Engineer: The target is Immunity protein 7, from the Bacteroidota/Chlorobiota group.

Its sequence: MIEYHGWITLRFSDYDDGVKKQSEFLKAFKKYLTESHPIIDEKKSKFIDYNGLEAFIFSSQHNHKDQSVFYPIQILKWLAENGPGSYGTLYILDDEDHNDEIDNSNIFKLWVLKRGKVYETNDQNLSPYIPECEKEYDPKNPPIDYDFE

The starting design, a 90-residue minibinder: HHGGEPTAEEKAEYKKEYLLELAETVLDSAKEFLEENKGKVPEADLAEIRELVAILEAAAEEFEKTGKAPEEFYAKAVKLHVFVVEVKEK

Folding the sequences together gives this model.
């Protein structure tokens, strides 16, 4: 199983190149999504408008990813090339992401888009499976490191 | 490396899963549009959407049965989706 959760502020450039350049970029991005990634529909994504900017949020789950290329990452790479002012993050969890050296099956991978670049890192804050959360509550030995009962 | 190096057969199965999900997504969107827009859109446009739906449905059924993508499967999905978007923008 693979899941992803992403958020991107859409900007043509780091500088104000005017309303026309930004509008042309947004049209190009929407055309790119329509023609290249129709799988990312209104049930998986939304455009929102805040602070005079448009953001793109997207989230879904699939049984398996297609090899080394995954369409949410392709979207980030397109934005890096075509709208280098764009920035945001994409969290990916793949429960089949392990080998003899590294087990990432319980780690969110964090993809970062900024300043025309895309790079991967690990999220150190969350793990989908927390063994302590799977235990029955014991009032004599409450969970540690949790902000709840 | 189990998770990092799928076999050629596993890669083909994953691509099939992706392509069938793509087709389902596009078909569901097109069918929802047809239902919501009866009498609001020219009948010629609705008829073209219904034809493109039938083409993609037949291709998806063949794909599922044979395990091999029919000719131009991705293009059929894109064609339906693009046409629905064009009709919405009229």
């Amino acid at each position: 199983m693979i899941e992803y959760h992403g958020w991107i502020t859409l900007r043509f450039s780091d500088y104000d190149d005017g309303v026309k350049k930004q509008s042309e970029f947004l049209k190009a991005f929407k055309k790119y999504l329509t023609e290249s990634h129709p799988i990312i529909d209104e049930k998986k994504s939304k455009f929102i408008d805040y602070n005079g900017l448009e953001a793109f949020i997207f989230s879904s789950q699939h049984n398996h990813k297609d090899q080394s290329v995954f369409y949410p990452i392709q979207i980030l790479k397109w934005l890096a090339e075509n709208g280098p002012g764009s920035y945001g993050t994409l969290y990916i969890l793949d429960d089949e992401d392990h080998n003899d050296e590294i087990d990432n099956s319980n780690i969110f991978k964090l993809w970062v888009l900024k300043r025309g670049k895309v790079y991967e890192t690990n999220d150190q804050n969350l793990s989908p499976y927390i063994p302590e959360c799977e235990k029955e509550y014991d009032p004599k030995n409450p969970p540690i490191d949790y902000d709840f009962e | 490396h189990h998770g990092g190096e799928p076999t050629a057969e596993e890669k083909a199965e994953y691509k099939k899963e992706y392509l069938l999900e793509l087709a389902e997504t596009v078909l569901d969107s097109a069918k929802e549009f047809l239902e919501e827009n009866k009498g609001k859109v020219p009948e010629a446009d609705l008829a073209e959407i219904r034809e493109l739906v039938a083409i993609l449905e037949a291709a998806a059924e063949e794909f599922e049965k044979t395990g091999k993508a029919p000719e131009e499967f991705y293009a059929k999905a894109v064609k339906l989706h693009v046409f629905v978007v064009e009709v919405k923008e009229k």

What is the site like?

Analyst: On the target, it runs from helical T34, E35 and S36 into a loop carrying nonpolar P38 and I39, then charged D41 to K44. A polar stretch from Q61 to Q67 lies alongside. The binder faces it with helices 1 and 3. All structures and outcomes here are computed, and no experiment supports them.

Engineer: With the starting design as the baseline, suppose we introduce H81Y. What happens to binding?

Analyst: Predicted binding decreases sharply. The binder's H81, on helix 3, rests against target T34 and P38, whereas the tyrosine variant has no reliable placement on the target. The longer ring may not fit that space.

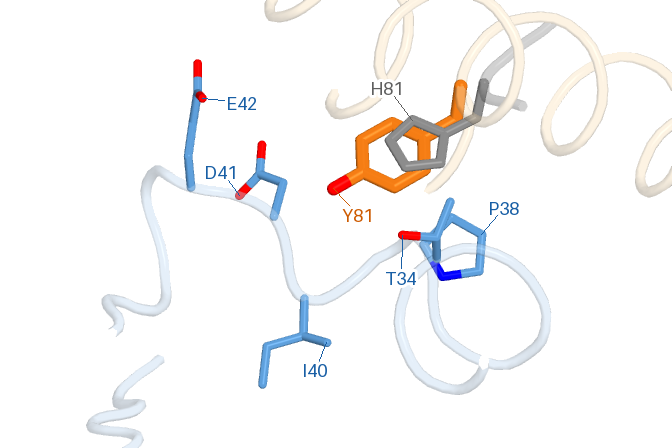
H81Y near target T34 and P38, with the old side chain gray, the new one orange and target residues blue. In every panel, a dashed line is a polar contact in that particular model; the text counts only contacts that most of the models share.

Engineer: Does H1Y/V85F push affinity up or down?

Analyst: Down, in the prediction. Binder position 1, in a loop, goes from no stable contact to touching target E96, while F85 on helix 3 meets T34 as valine does. Binder Y18 and V82 also gain contacts with target D66 and E35. These additions don't explain the decline, and neither substitution can be singled out.

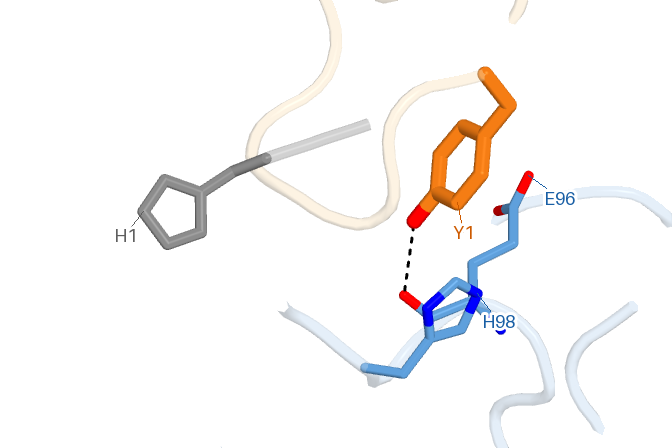
H1Y beside target E96 and H98.

Engineer: Characterise the effect of E17L/V82P on binding.

Analyst: Very unfavourable: modelled binding suffers badly. Binder E17 on helix 1 only grazes target N63 and H64, and V82 skims T34 and E35. The variant has no dependable docking arrangement. Proline inside helix 3 could disrupt its backbone hydrogen bonds, though leucine beside polar residues may contribute too.

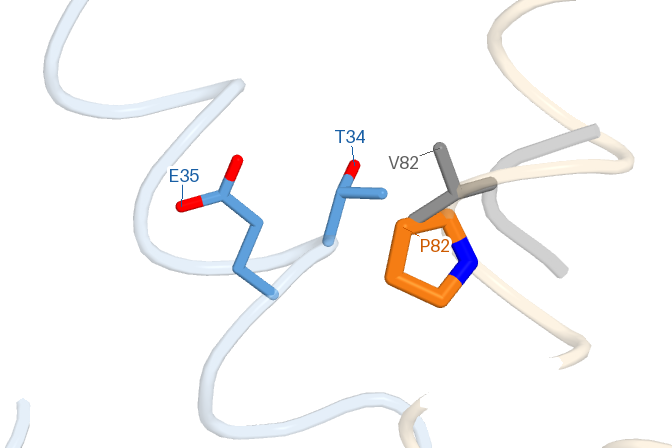
V82P with target T34 and E35.

Engineer: What happens to binding with Y14D?

Analyst: It is predicted to decrease. Binder Y14 on helix 1 lies against target H64. Aspartate keeps that contact and adds a hydrogen bond to Q67. Binder Y18 and V82 gain contacts, but E21 loses target I39. The new bond may be poor compensation for a broad side chain, especially with a negative charge added near an acidic target.

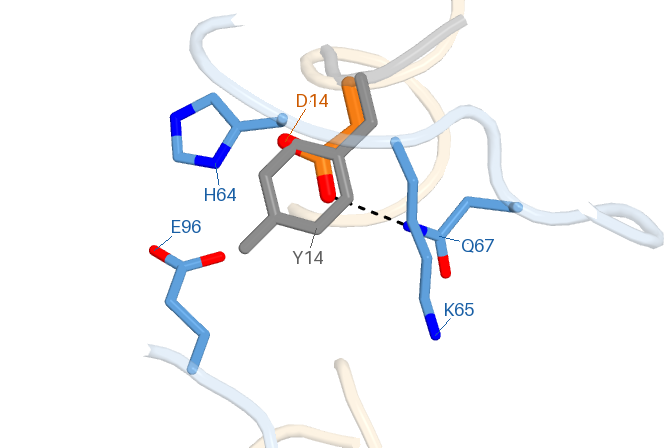
Y14D among target H64, K65, Q67 and E96.

Engineer: Which way does E21K move affinity?

Analyst: Far down, by the prediction. On helix 1, binder E21 touches target I39 and H62 and hydrogen-bonds to the histidine. With lysine, no trustworthy complex emerges. Lysine cannot accept a hydrogen bond as glutamate can, and target K44 nearby may repel it.

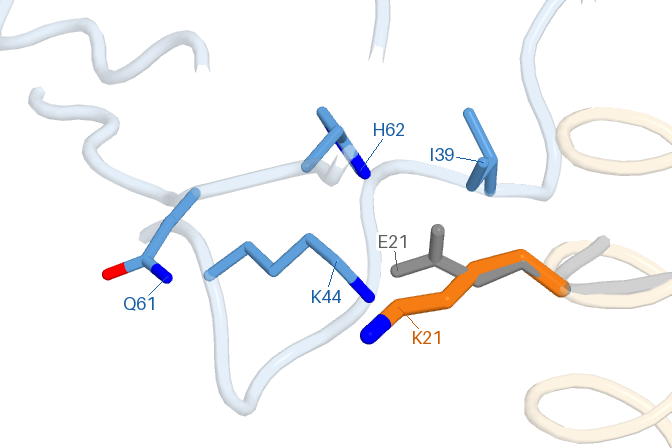
E21K with target I39, K44 and H62.

Engineer: How would you describe the effect of L22Y/V26I?

Analyst: Strongly unfavourable for predicted binding. Binder L22 covers target P38 and I39, while V26, a helical turn along, brushes P38. The variant's position on the target becomes uncertain. Enlarging both side chains may crowd this small nonpolar patch, but their separate effects are unknown.

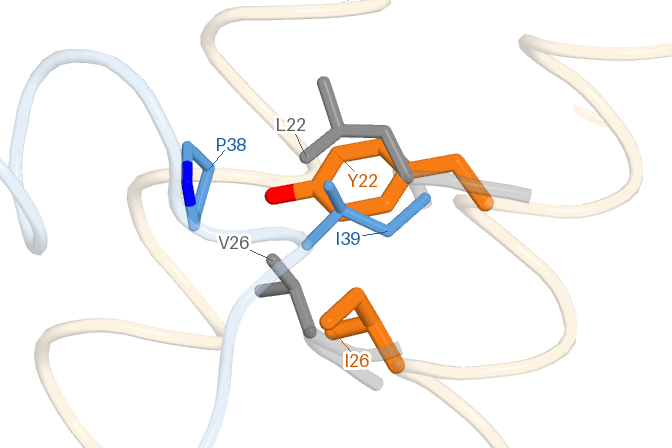
L22Y/V26I facing target P38 and I39.

Engineer: Say we introduce E21H. What does binding do?

Analyst: Computed binding falls steeply. The binder's histidine still touches target I39, but it hydrogen-bonds to K44 and loses glutamate's contact and bond with H62. Hydrogen bonds are evidently not interchangeable here; the partner and the acidic group both may matter.

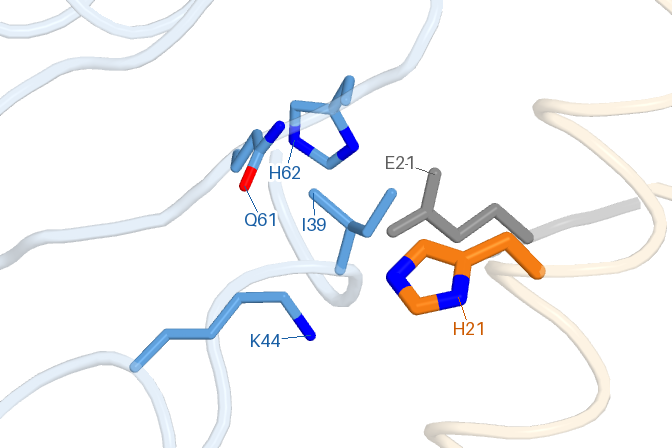
H21 of the E21H variant near target I39, K44 and H62.

Engineer: Is affinity higher or lower with L22D/T25Q?

Analyst: Much lower, as modelled. In the baseline, binder L22 meets target P38 and I39, and T25 on the same helix meets I39 and D41. The variant finds no convincing fit. Burying aspartate against nonpolar residues is probably costly, and glutamine may be too long, though the two aren't tested apart.

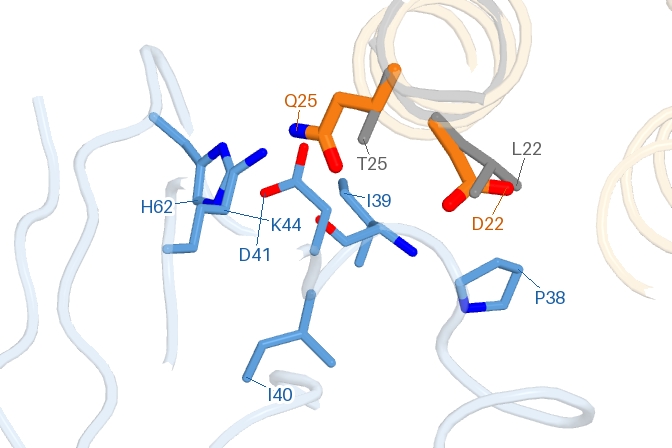
L22D/T25Q with target P38, I39 and D41.

Engineer: Characterise what Y74V does.

Analyst: Unfavourable: predicted binding suffers. Binder Y74 on helix 3 hydrogen-bonds to the backbone of target S36. Valine is short, has no side-chain donor and makes no lasting contact. Binder K15 gains target V69, and Y18 gains H62 and D66, while E21 loses its close fit against H62. The missing backbone bond is a plausible cause.

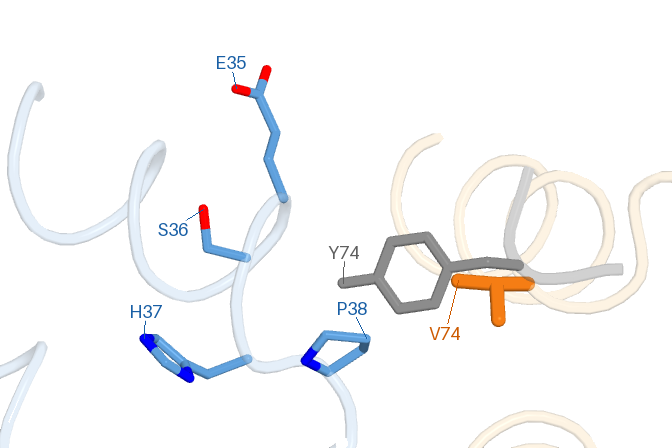
Y74V beside target E35, S36 and H37.

Engineer: What becomes of binding if K11L goes in?

Analyst: It drops heavily in the prediction. Binder K11 on helix 1 leans on target Q67, and the leucine variant cannot be placed with confidence. A long, charged side chain may suit this polar edge better, although that contact alone hardly explains so large a loss.

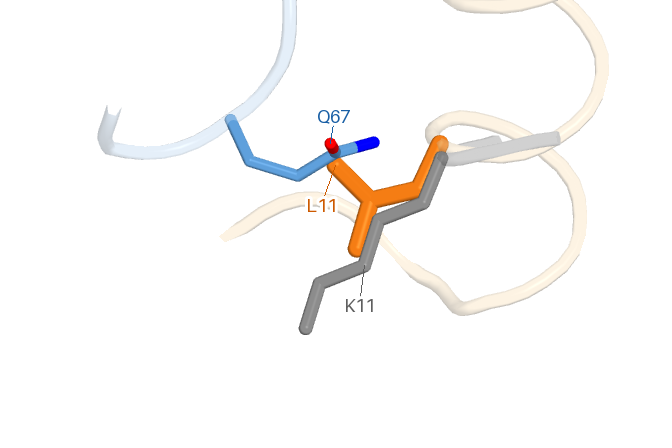
K11L next to target Q67.

Engineer: Your opinion on Y14L: affinity up or down?

Analyst: Down a long way, according to the model. The binder's tyrosine sits against target H64, but leucine leaves the docking unresolved. Since aspartate retains that contact, size alone is an unlikely explanation. Leucine's branched, wholly nonpolar shape may fit this polar loop poorly.

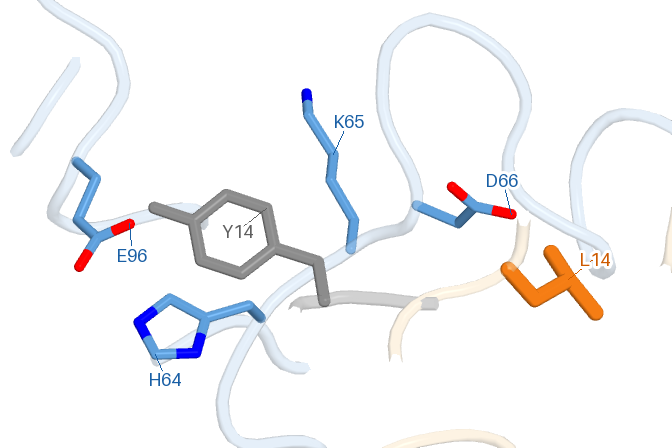
Y14L with target H64, K65 and D66.

Engineer: What is the effect of Y74R?

Analyst: Favourable: predicted binding improves, and this variant becomes the baseline. The binder's arginine keeps tyrosine's hydrogen bond to the target S36 backbone, although E21 sits less snugly against H62. Together with the valine result, that suggests position 74 needs a long hydrogen-bond donor. Positive charge near target E35 might explain the gain, but no salt bridge appears.

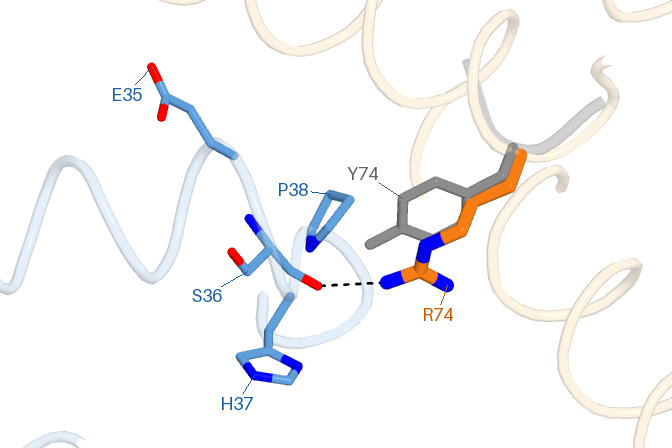
Y74R near target E35, S36 and H37.

Engineer: On that baseline, suppose we introduce Y14M. What happens?

Analyst: Predicted binding stays about level, so tyrosine remains. Methionine keeps target H64 and extends to K65 and D66. Binder E21 settles against H62 again, while a backbone hydrogen bond between binder G4 and target H98 disappears. An aromatic ring seems dispensable, and an unbranched, flexible chain may follow the loop better than leucine does.

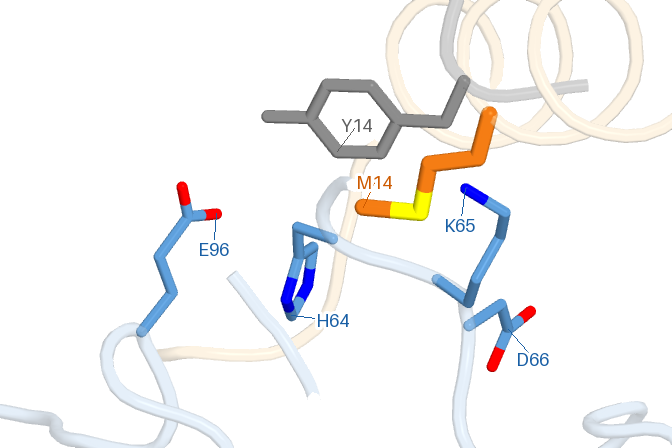
Y14M alongside target H64, K65 and D66.

Engineer: Does Y14K/H81Y raise or lower affinity?

Analyst: It lowers predicted affinity greatly. The baseline has binder Y14 against target H64, and H81 against T34 and P38; the variant has no credible bound arrangement. H81Y alone is similarly damaging in the starting design, so it could account for this, leaving lysine's own effect unknown.

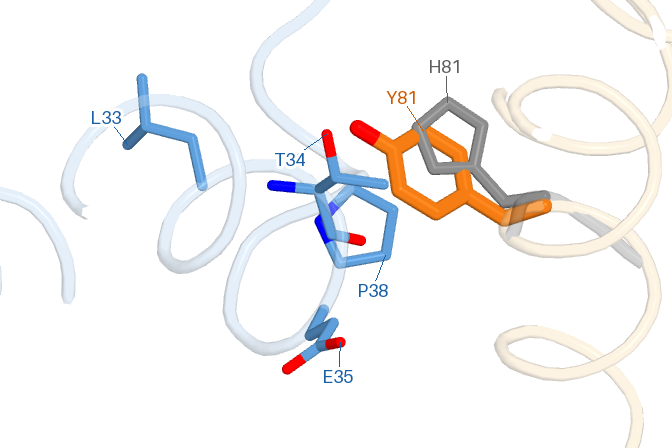
H81Y with target T34, E35 and P38.

Engineer: Characterise the effect of E32R.

Analyst: Neutral: modelled binding is essentially unaltered, and the substitution isn't kept. Binder E32 on helix 1 lies near the like charge of target E42. Arginine turns that into a salt bridge but approaches positive K43, which also pairs with binder D28. Attraction and repulsion may offset each other, and exposed salt bridges often contribute little.

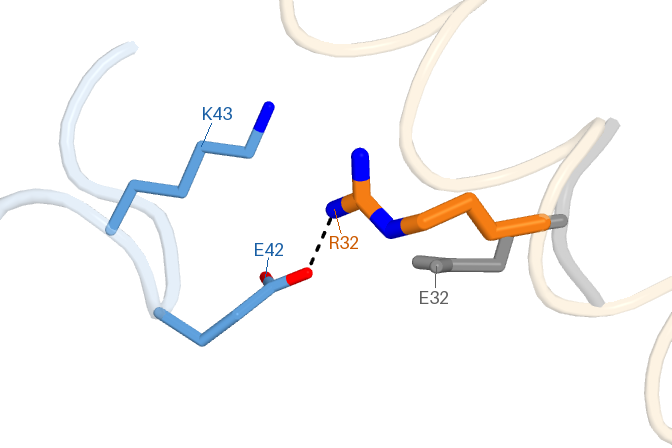
E32R facing target E42 and K43.

Engineer: What happens to binding with T25Y/V78R?

Analyst: A large decrease is predicted. Binder T25 fits against target I39 and D41, and V78 on helix 3 against E35. With both enlarged, no reliable binding geometry remains. Arginine might seem a natural partner for E35, but either bulky side chain could hold the helices away from the target.

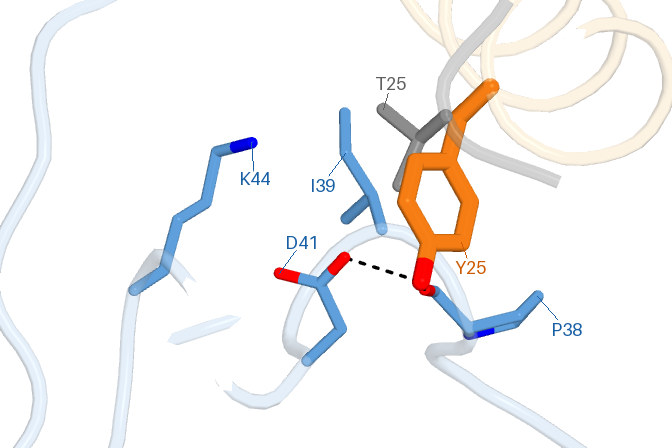
T25Y among target P38, I39, D41 and K44.

Engineer: And does T25R/H81T send affinity up or down?

Analyst: Well down, in the computation. Binder R25 retains target I39 and hydrogen-bonds to its backbone and to S60, but it loses D41 and presses against positively charged K44. Binder T81 keeps P38 and loses T34. Charge repulsion, reduced coverage by helix 3, or both may outweigh the new bonds.

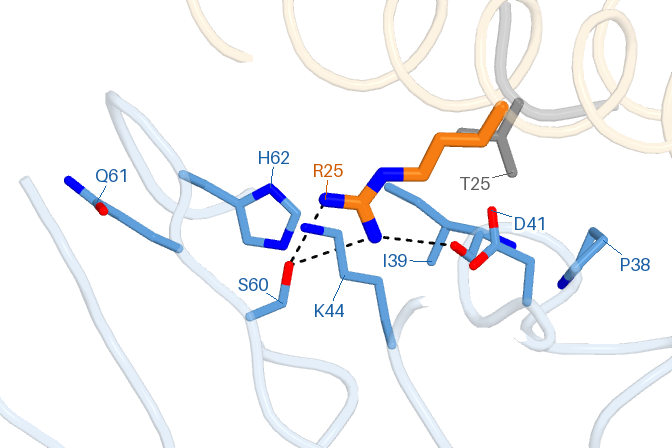
T25R with target I39, D41, K44 and S60.

Engineer: How would you characterise E21Y?

Analyst: Unfavourable: predicted binding weakens. The binder's tyrosine touches target I39, K44 and H62, but glutamate's hydrogen bond to H62 is gone. Lysine, histidine and tyrosine all fare worse than glutamate, which suggests that this bond, perhaps helped by negative charge near K44, matters more than added surface.

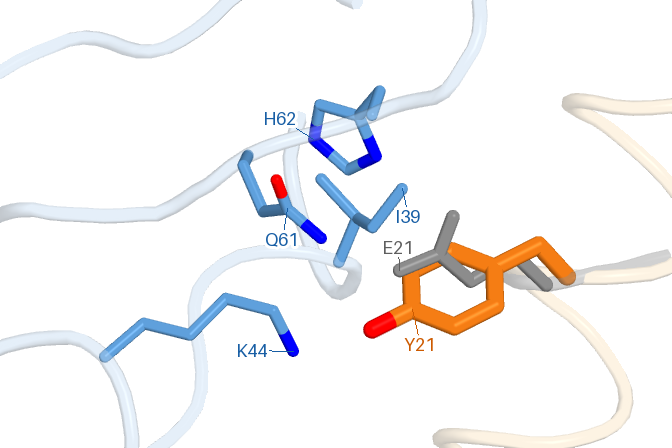
E21Y beside target I39, K44 and H62.

Engineer: Suppose we introduce P70A/K90R. What happens to binding?

Analyst: Predicted binding increases, and the pair is carried forward. Binder position 70 is on helix 3 and position 90 is in the terminal loop, and neither holds a stable target contact before or after. The contacts don't explain the gain. An effect on the binder's own fold is possible, but neither substitution can be credited alone.

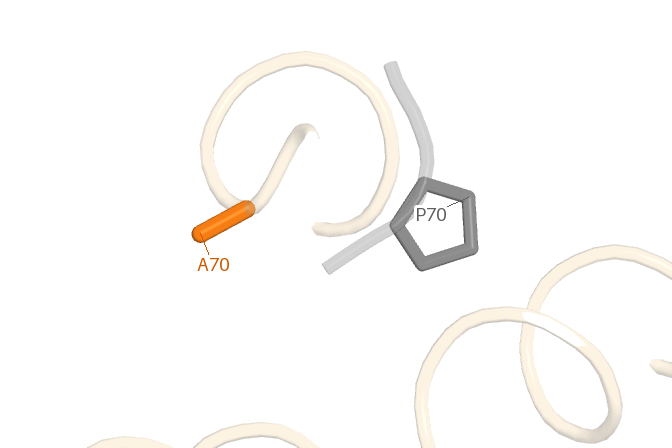
P70A, with no target residue close enough to be drawn.

Engineer: Which design is best overall?

Analyst: The one carrying P70A/Y74R/K90R. Its interface is modelled with confidence, and its predicted binding is far better than the starting design's.

Its sequence: HHGGEPTAEEKAEYKKEYLLELAETVLDSAKEFLEENKGKVPEADLAEIRELVAILEAAAEEFEKTGKAAEEFRAKAVKLHVFVVEVKER

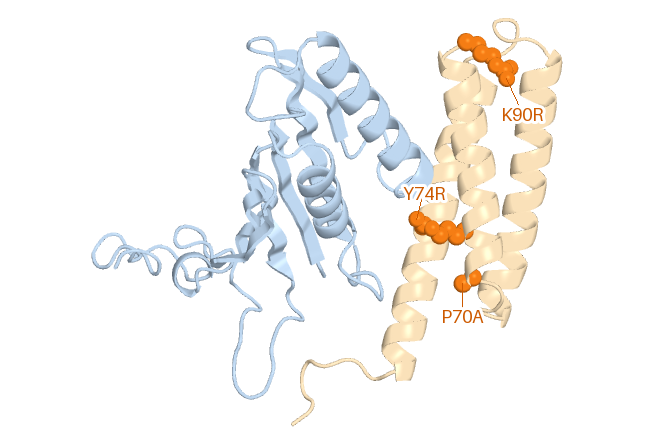
The final complex, with the target pale blue, the binder pale orange and side chains that differ from the start as orange spheres.

Engineer: So what does this target want from a binder?

Analyst: The predictions favour closely fitted coverage of target P38 and I39, supplied by binder Y18, L22, T25, V26 and H81. Nonpolar leucine at 22 and compact residues at 25, 26 and 78 appear suitable, though the evidence comes from paired substitutions. On helix 3, V78 meets target E35, while H81 and V85 meet T34.

They also favour specific hydrogen bonds: glutamate at binder position 21 to target H62, and a long donor at 74, preferably arginine, to the S36 backbone. Against target H64, position 14 takes tyrosine or methionine. Lysine is preferred to leucine at 11, although K15 provides the contact with target Q67 in the final model.

The changes to avoid are replacing binder E21, putting valine at 74, tyrosine at 81, or leucine or aspartate at 14. Extra bulk or charge over the nonpolar patch and proline in the middle of helix 3 also look risky. A new contact or salt bridge does not by itself mean better predicted binding.